Side-chain substitutions in a minibinder against a DUF4326 protein

The target was a DUF4326 domain-containing protein from Hyphomicrobiales.

Target sequence: MTTPVRLQLSRRKGFDLRALSESINGREAMHVGRPGRWGNPFVVGKHGDASHCVDLYKALLAGLLRVGAGPDIEALGRTRRFVAENVHELRGKNLACWCRPGAPCHADVLLQVANRPLRDEVR

Starting binder sequence: HLESLSLEELREELRDLLRRTLMRRWRANAAAAGGKLASLEPFTFVPPPDMSREEVIESLREWRARQ

This is the structural model for those sequences.
């Protein structure tokens, strides 16, 4: 039994995400990189380094991060709500983003959240 | 031992761990950048009241592994 994995997107001619995903483990792939609503709202360089931005994203999705008032709090709330309402669509799928293999990446957070054991499946 | 702690103690431990982890990284990132980072007020890290005991313990283990 394979598990869903992170895939690296490429702009190289001939890159085929579906073919890559199939060759790796036979799973469907979802694009979670920027641009799009699955992107990490924390920006490397603006909010910290890559590892810090991923940790902030993890805390945000878990409801553990509260920030002060301002337009950023509304955008972060919209991101958390979007993920909470839609993450089931990612379950069992490989998730593709631009990050290099091994680099800190928000797709790893989404893999974890999307594939958490359901209560009836925990053993 | 996490399994011996009350839910309130577990929530406090999670809050403290998140503060130490994220504040340490915030300070390091600010020093390395030599410039401005966007202001987030990360000093309020309170687990949601509806987090189950199991969810709090899982979060503690995950965040401890990132130390």
């Amino acid at each position: 039994m394979t598990t869903p994995v992170r895939l690296q997107l490429s702009r190289r001619k001939g890159f085929d995400l579906r073919a890559l995903s199939e060759s790796i483990n036979g799973r469907e792939a979802m694009h979670v990189g920027r641009p799009g609503r699955w992107g990490n709202p924390f920006v490397v360089g603006k909010h910290g380094d890559a590892s810090h931005c991923v940790d902030l994203y993890k805390a945000l999705l878990a409801g553990l991060l509260r920030v002060g008032a301002g337009p950023d709090i509304e955008a972060l709330g919209r991101t958390r709500r979007f993920v909470a309402e839609n993450v089931h669509e990612l379950r069992g799928k490989n998730l593709a983003c631009w990050c290099r293999p091994g680099a800190p990446c928000h797709a790893d957070v989404l893999l974890q959240v999307a594939n958490r054991p359901l209560r009836d499946e925990v053993r | 031992h996490l399994e011996s702690l009350s839910l309130e103690e577990l929530r406090e431990e999670l809050r403290d761990l998140l503060r130490r982890t994220l504040m340490r990284r915030w300070r390091a990132n600010a020093a390395a950048a030599g410039g401005k980072l966007a202001s987030l007020e990360p000093f309020t890290f309170v687990p949601p009241p509806d987090m189950s005991r199991e969810e709090v313990i899982e979060s503690l283990r995950e965040w401890r592994a990132r130390q």

All the structures and outcomes that follow were computed rather than measured, so they remain plausible but untested predictions.

The first candidate changed Leu18 to Val in the binder's first helix, and predicted affinity stayed about the same. The leucine had rested against the target's Leu64, and valine did too, while the binder's Leu14 came into closer contact with that residue. The patch apparently tolerated a shorter hydrophobic side chain. The starting design remained the running best.

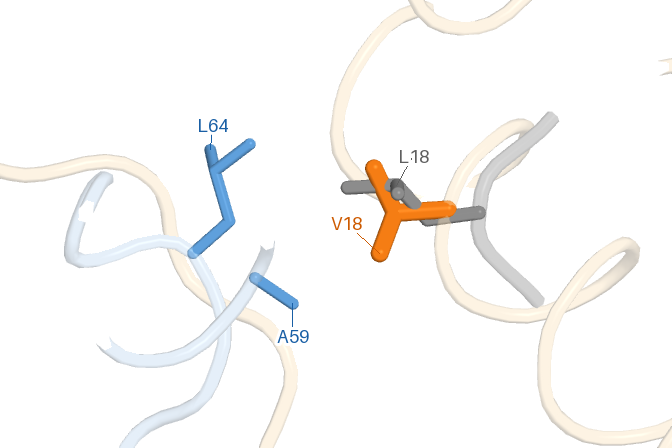
Leu18 to Val near target Ala59 and Leu64, with the old side chain in gray, the new one in orange and target residues in blue. Throughout, dashed lines are the polar contacts of just the one model drawn; the text goes by what most predictions agree on, which may be fewer bonds.

Changing Arg66 to Thr, in the binder's second helix, was also expected to leave affinity largely unchanged. Arginine had formed a salt bridge with the target's Asp55 but sat close to its positively charged Lys58. Threonine only grazed that lysine. Losing an attraction and a repulsion together may have evened things out.

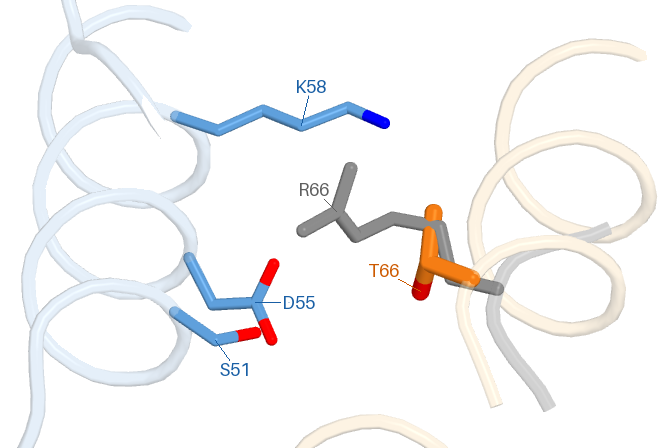
Arg66 to Thr, with target Ser51, Asp55 and Lys58.

Thr44 to Val, in the binder's strand, made no appreciable difference to predicted affinity. Both residues formed a backbone hydrogen bond with the target's Arg66. A bond between main chains has no need of threonine's hydroxyl, and both of these beta-branched residues suit a strand, which probably explains the tolerance.

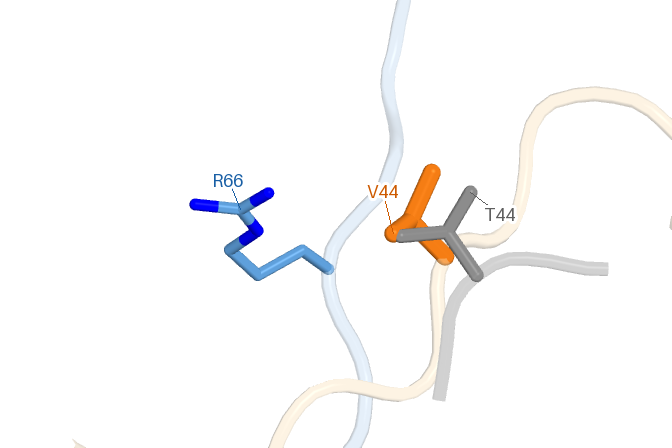
Thr44 to Val beside target Arg66.

The next candidate combined Leu14 to Phe, Asn29 to His, Thr44 to Tyr and Val46 to Asp, and it was expected to reduce affinity. In the first helix, Leu14 had brushed the target's Leu64, while Asn29 had touched target Gly48 and hydrogen-bonded to the backbone of Asp49. The binder's Thr44 had paired with target Arg66, and its loop residue Val46 had made only light contacts. The variant could not be placed reliably on the target, and no single substitution could be blamed.

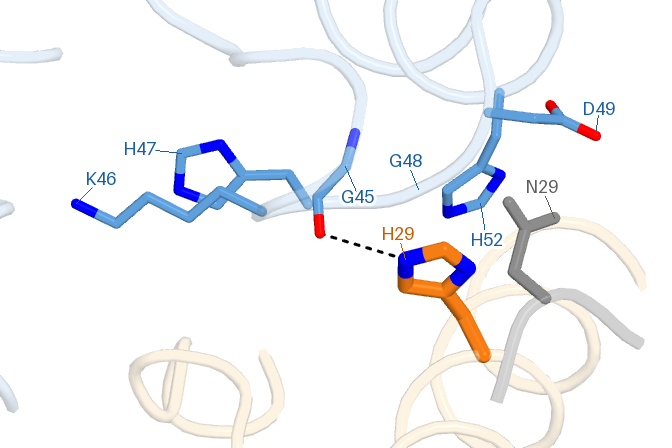
Asn29 to His, with target Gly45 through Asp49 and His52.

Ala38 to Gly together with Glu62 to Gln lowered predicted affinity. The binder's loop residue Ala38 had made a backbone hydrogen bond to target Lys46, and Glu62, in the second helix, had a salt bridge to target Lys58 and a hydrogen bond to Gln112. Glycine may have loosened the loop, and glutamine lacks the charge for a salt bridge, but the modelled complex was too uncertain to confirm either explanation.

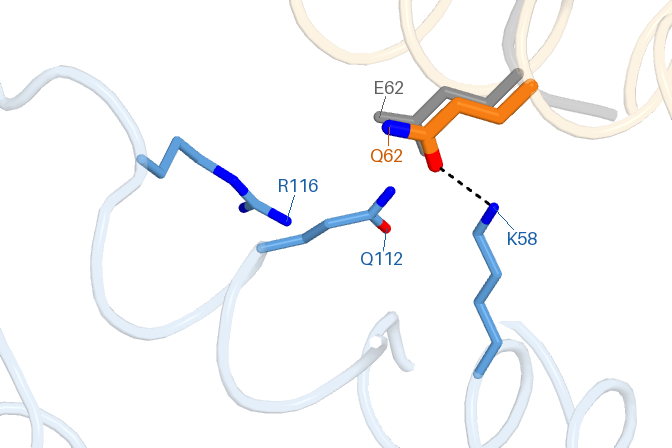
Glu62 to Gln, with target Lys58, Gln112 and Arg116.

Trp63 to Asn, on its own, was expected to reduce affinity. From the binder's second helix, the tryptophan had lain across Asp55, Lys58 and Ala59 on a target helix. With asparagine, no dependable arrangement of the two proteins emerged. A small polar side chain probably could not replace the broad surface of the indole ring.

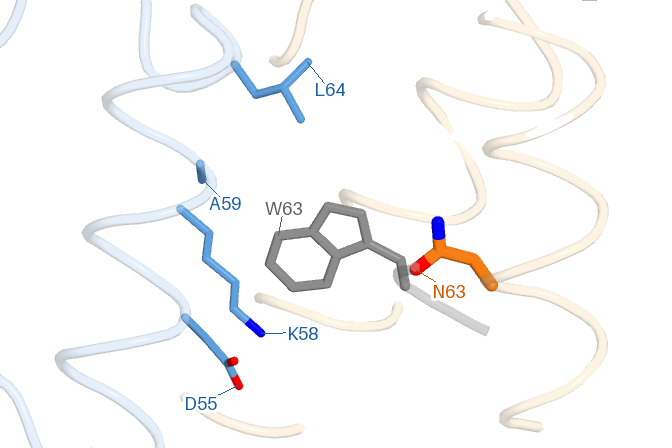
Trp63 to Asn, with target Asp55, Lys58, Ala59 and Leu64.

With Leu40 to Val, in the loop before the binder's strand, predicted affinity was roughly unchanged. Leucine had nestled against the target's Leu56. The variant's position on the target was uncertain, so contacts could not explain this result. The starting design was still the running best.

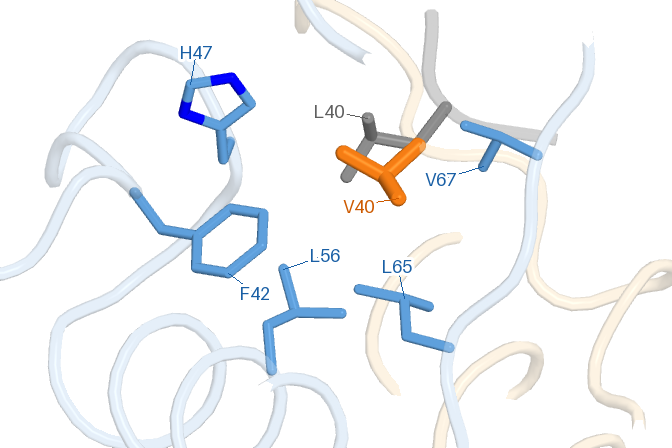
Leu40 to Val, with target Phe42, His47, Leu56, Leu65 and Val67.

Pro42 to Asn, in the same loop, was expected to enhance affinity. Proline had made no lasting contact, whereas asparagine formed a main-chain hydrogen bond with the target's Gly68 and also bonded to the backbone of Ala69. Nearby, the binder's Phe43 met target Phe42, and its Val46 paired with the backbone of target Leu64. In the first helix, Leu22 exchanged packing on target His52 for a backbone hydrogen bond, and Asn29 lost its bond to target Asp49.

Proline has no backbone amide hydrogen to donate and restricts the chain's shape, so replacing it plausibly let this segment align more fully with the target's strand. The candidate became the running best.

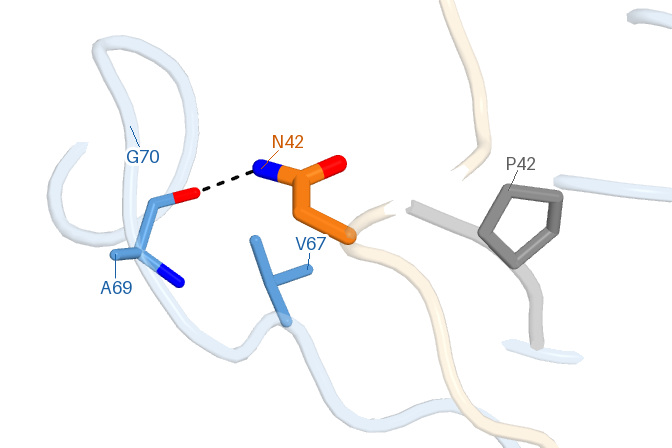
Pro42 to Asn, with the old binder laid onto the new pose beside target Val67, Ala69 and Gly70.

On that background, Asn29 to Leu raised predicted affinity. By then this first-helix asparagine was merely resting on the target's Gly48. Leucine kept that contact and extended it to Asp49 and His52. With the earlier hydrogen bond already gone, a nonpolar side chain that covered more surface seems to have been more useful than an amide. The substitution was carried forward.

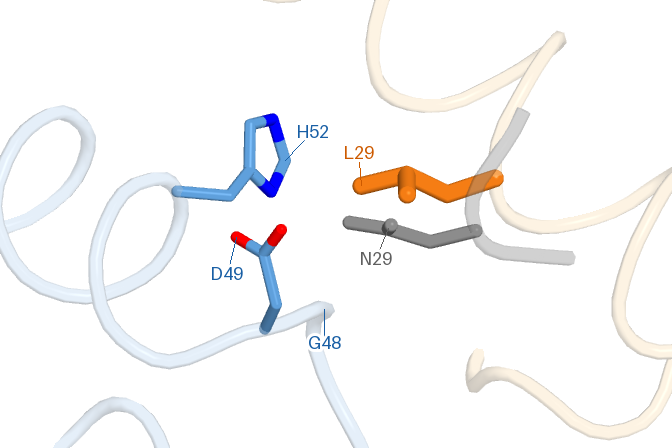
Asn29 to Leu, with target Gly48, Asp49 and His52.

Thr44 to Val then returned alongside Val46 to Thr, and the pair was expected to enhance affinity. The two positions kept their backbone hydrogen bonds to the target's Arg66 and Leu64, respectively, and the binder's Phe43 lost touch with target Leu76, so the contacts did not explain the gain. Val44 alone had been neutral, which hints at a role for Thr46, but that comparison used an earlier design. Both substitutions entered the running best.

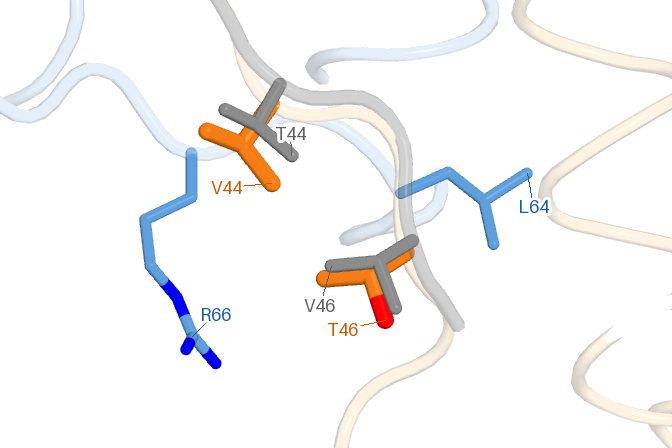
Val46 to Thr and Thr44 to Val, with target Leu64 and Arg66.

A candidate carrying Thr21 to Val, Phe43 to Trp, Asp50 to Glu and Arg66 to Lys was expected to enhance affinity. In the binder's strand, Phe43 had sat among the target's Phe42, Leu56, Leu65 and Val67. Tryptophan retained these neighbors and also reached Asp72 and Leu76. The binder's Lys66 preserved the salt bridge to target Asp55 while lying against it and Lys58. Val21, in the first helix, gained only glancing contact with target His52 and Asp55, and loop position 50 stayed out of the interface.

Fuller occupation of the hydrophobic patch by tryptophan is an attractive explanation, although no candidate isolated it. All four substitutions were kept in the new running best.

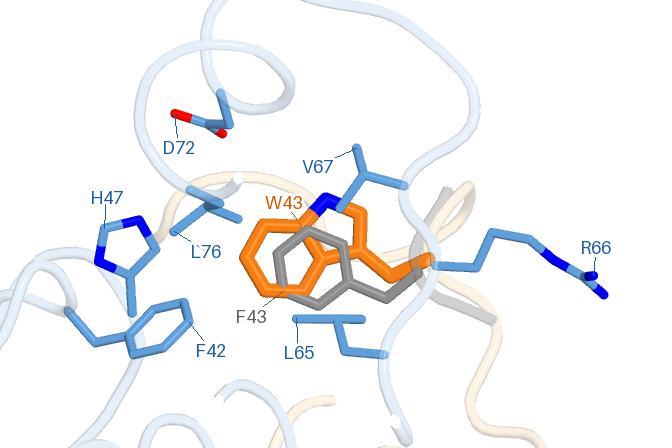
Phe43 to Trp among target Phe42, His47, Leu65, Arg66, Val67, Asp72 and Leu76.

Predicted affinity fell when Leu5 to Met was paired with Trp26 to Thr. Binder position 5, in a loop, made no stable contact in either form. In the first helix, tryptophan's packing against target His52 gave way to a hydrogen bond from threonine. The binder's Ala38 also lost its hold on target Lys46, and Leu29 parted from target Asp49. The new bond probably did not make up for the missing ring, though the two substitutions were not separated.

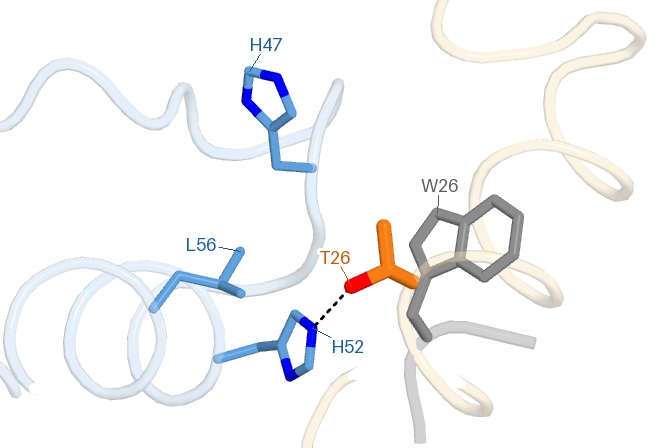
Trp26 to Thr, with target His47, His52 and Leu56.

Lys36 to Tyr, in a binder loop, was expected to reduce affinity. Lysine had only skimmed the target's Gly45, and tyrosine found no steady partner. Elsewhere, the binder's Trp26 gained contact with target Lys46, His47 and Gly48, but Leu40 left target Leu56 and Trp43 left target Leu76. The cost may therefore have been indirect, through a shift that disturbed hydrophobic packing.

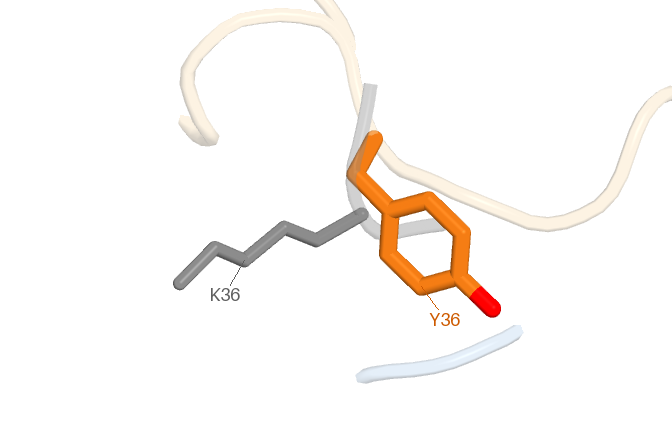
Lys36 to Tyr, with no target residue near enough to be drawn.

Gly35 to Met with Leu40 to Pro brought a large drop in predicted affinity. Both lay in the loop before the binder's strand. Methionine reached the target's Gly45, where glycine had no regular contact, but proline gave up leucine's contact with target Leu56. Despite some gains elsewhere, the binder's Trp43 lost target Asp72 and Leu76, and its Phe45 lost target Leu56. Removing a glycine and adding a proline both restrict the backbone, so either could have distorted the loop.

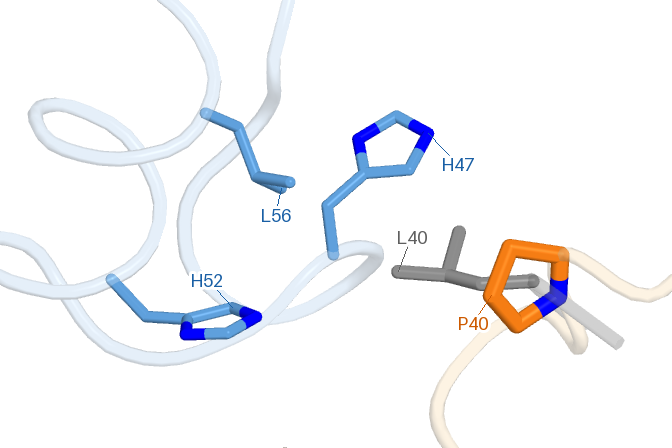
Leu40 to Pro, with target His47, His52 and Leu56.

Ala38 to Leu, Trp43 to Ala, Pro47 to Phe and Glu62 to Gln were together expected to reduce affinity sharply. Alanine at binder position 43 scarcely reached the patch that tryptophan had filled. Leu38 touched the target's His47 but lacked alanine's backbone bond to Lys46, and Gln62 lacked glutamate's hydrogen bond to target Gln112. Phe47 pressed more closely on target Leu64 than proline had, while the binder's Glu58 lost its salt bridge to target Arg116. Emptying the hydrophobic patch probably mattered, but its share of the loss was unknown.

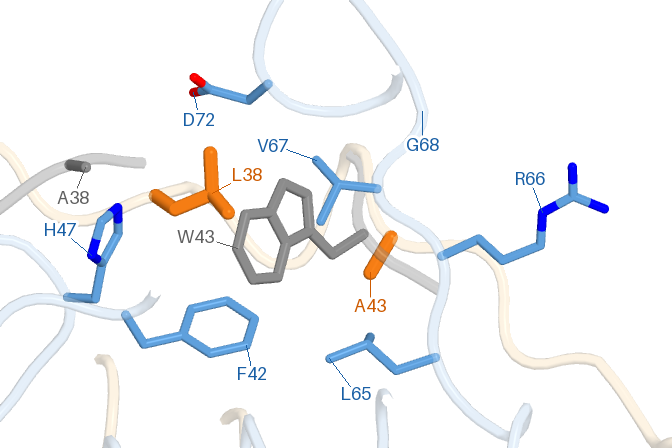
Trp43 to Ala and Ala38 to Leu, with target Phe42, His47, Leu65 through Gly68, and Asp72.

Pro47 to Val, in the loop after the binder's strand, lowered predicted affinity. Either residue made only faint contact with the target's Leu64. However, among other shifts, the binder's Phe45 came away from target Leu56 and Ala59, and Trp43 from target Asp72. Phe45 had lost the same partners in the candidate containing Phe47, suggesting that this proline helped hold the strand in position.

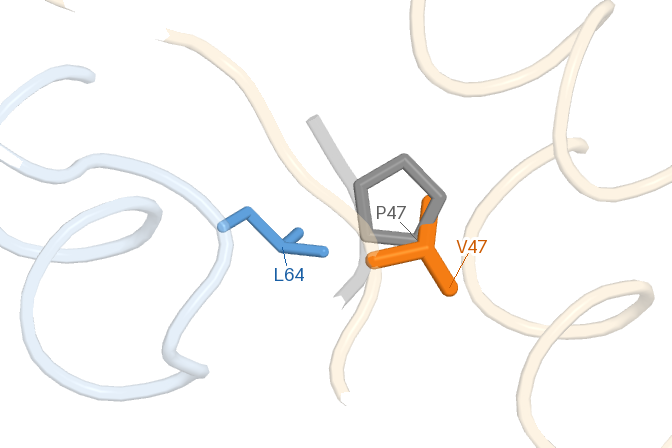
Pro47 to Val beside target Leu64.

Changing Leu37 to Ser was expected to reduce affinity. This binder loop leucine had leaned on the target's Lys46 and Gly48, and serine kept neither contact. The neighboring Ala38 lost its backbone bond and packing with target Lys46, and the binder's Leu40 slipped off target Leu56. Leucine's bulk seems to have anchored the surrounding loop.

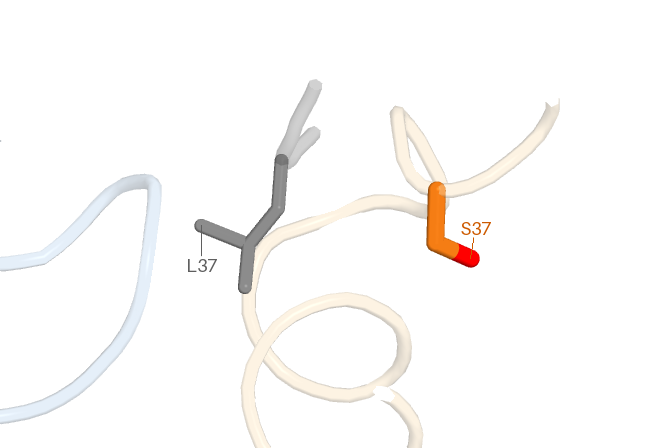
Leu37 to Ser, with the old binder laid onto the new pose and no target residue close enough to be drawn.

Combining Trp26 to Thr with Leu40 to Pro weakened predicted affinity. As before, threonine hydrogen-bonded to the target's His52 in place of ring packing, and proline abandoned target Leu56. The salt bridge from binder Glu58 to target Arg116 also disappeared. Each substitution had now appeared in two unfavorable candidates, consistent with a need for hydrophobic bulk at these sites, but neither was tried alone.

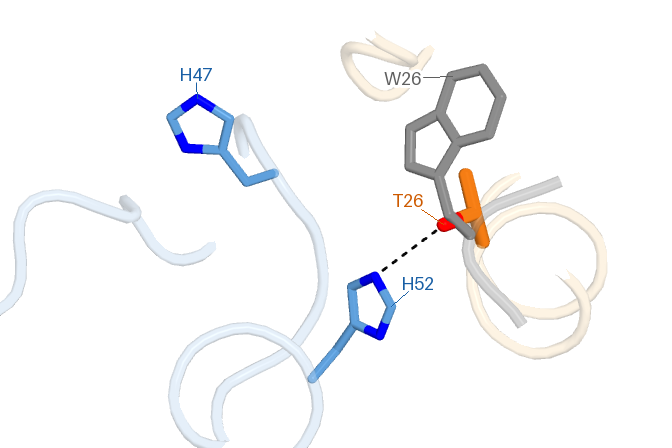
Trp26 to Thr, with target His47 and His52.

A candidate with Leu22 to Ser, Trp26 to Leu, Phe45 to Asn and Thr46 to Trp was expected to reduce affinity greatly. In the running best, Leu22 and Trp26 had engaged the target's His52, with Leu22 also against Asp55. The binder's Phe45 had covered target Leu56, Ala59 and Leu65, and its Thr46 had paired with the backbone of target Leu64. No trustworthy placement was found for the variant. Stripping hydrophobic surface from the helix and strand at once was a likely cause, though individual effects could not be resolved.

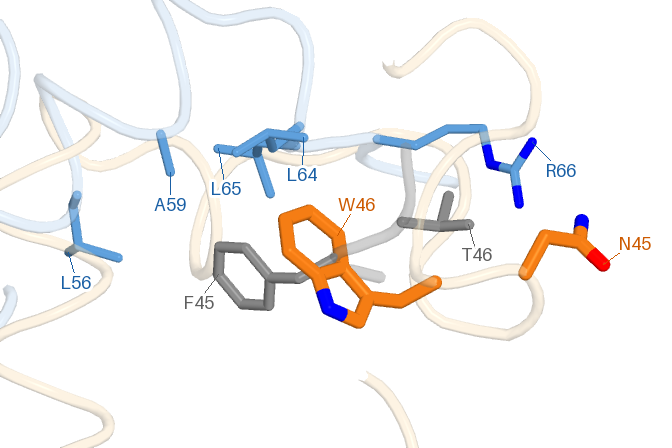
Phe45 to Asn and Thr46 to Trp, with the variant laid onto the earlier design's pose beside target Leu56, Ala59, Leu64, Leu65 and Arg66.

The best design overall thus carried Thr21 to Val, Asn29 to Leu, Pro42 to Asn, Phe43 to Trp, Thr44 to Val, Val46 to Thr, Asp50 to Glu and Arg66 to Lys. Together these were expected to enhance affinity greatly over the start, and the interface was modelled with confidence.

Final binder sequence: HLESLSLEELREELRDLLRRVLMRRWRALAAAAGGKLASLENWVFTPPPEMSREEVIESLREWRAKQ

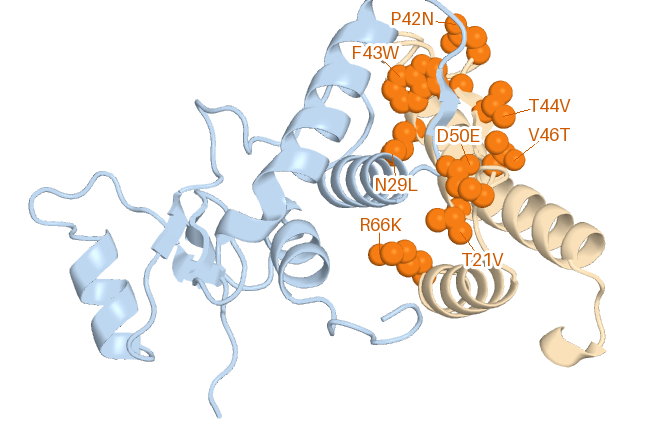
The whole final complex, with the target in pale blue, the binder in pale orange and side chains that differ from the start as orange spheres.

So what did this target want from a binder? The predictions favored a strand running alongside the target's own, with binder Val44 and Thr46 making backbone bonds to target Arg66 and Leu64. They favored aromatic side chains at binder positions 43 and 45, here tryptophan and phenylalanine, over the hydrophobic surface around target Leu56 and Leu65. Asparagine was preferred to proline before the binder's strand, at 42, whereas proline was preferred to valine after it, at 47.

Around that core, the predictions favored hydrophobic bulk from the binder's Leu22, Trp26 and Leu29 near target His52, from Leu37 against target Lys46 and Gly48, and from Trp63 across the target helix. In the best design, binder Glu58, Glu62 and Lys66 supplied polar partners for target Arg116, Gln112 and Asp55, although the salt bridge from position 66 had seemed dispensable in the starting design, as had the full length of leucine at 18 and 40.

The predictions argued against small polar replacements at binder positions 37 and 63, and against tyrosine at 36. Less directly, because the evidence came from combined substitutions, they also argued against proline at 40, removing the charge at 62, and giving up the aromatic rings at 26, 43 and 45.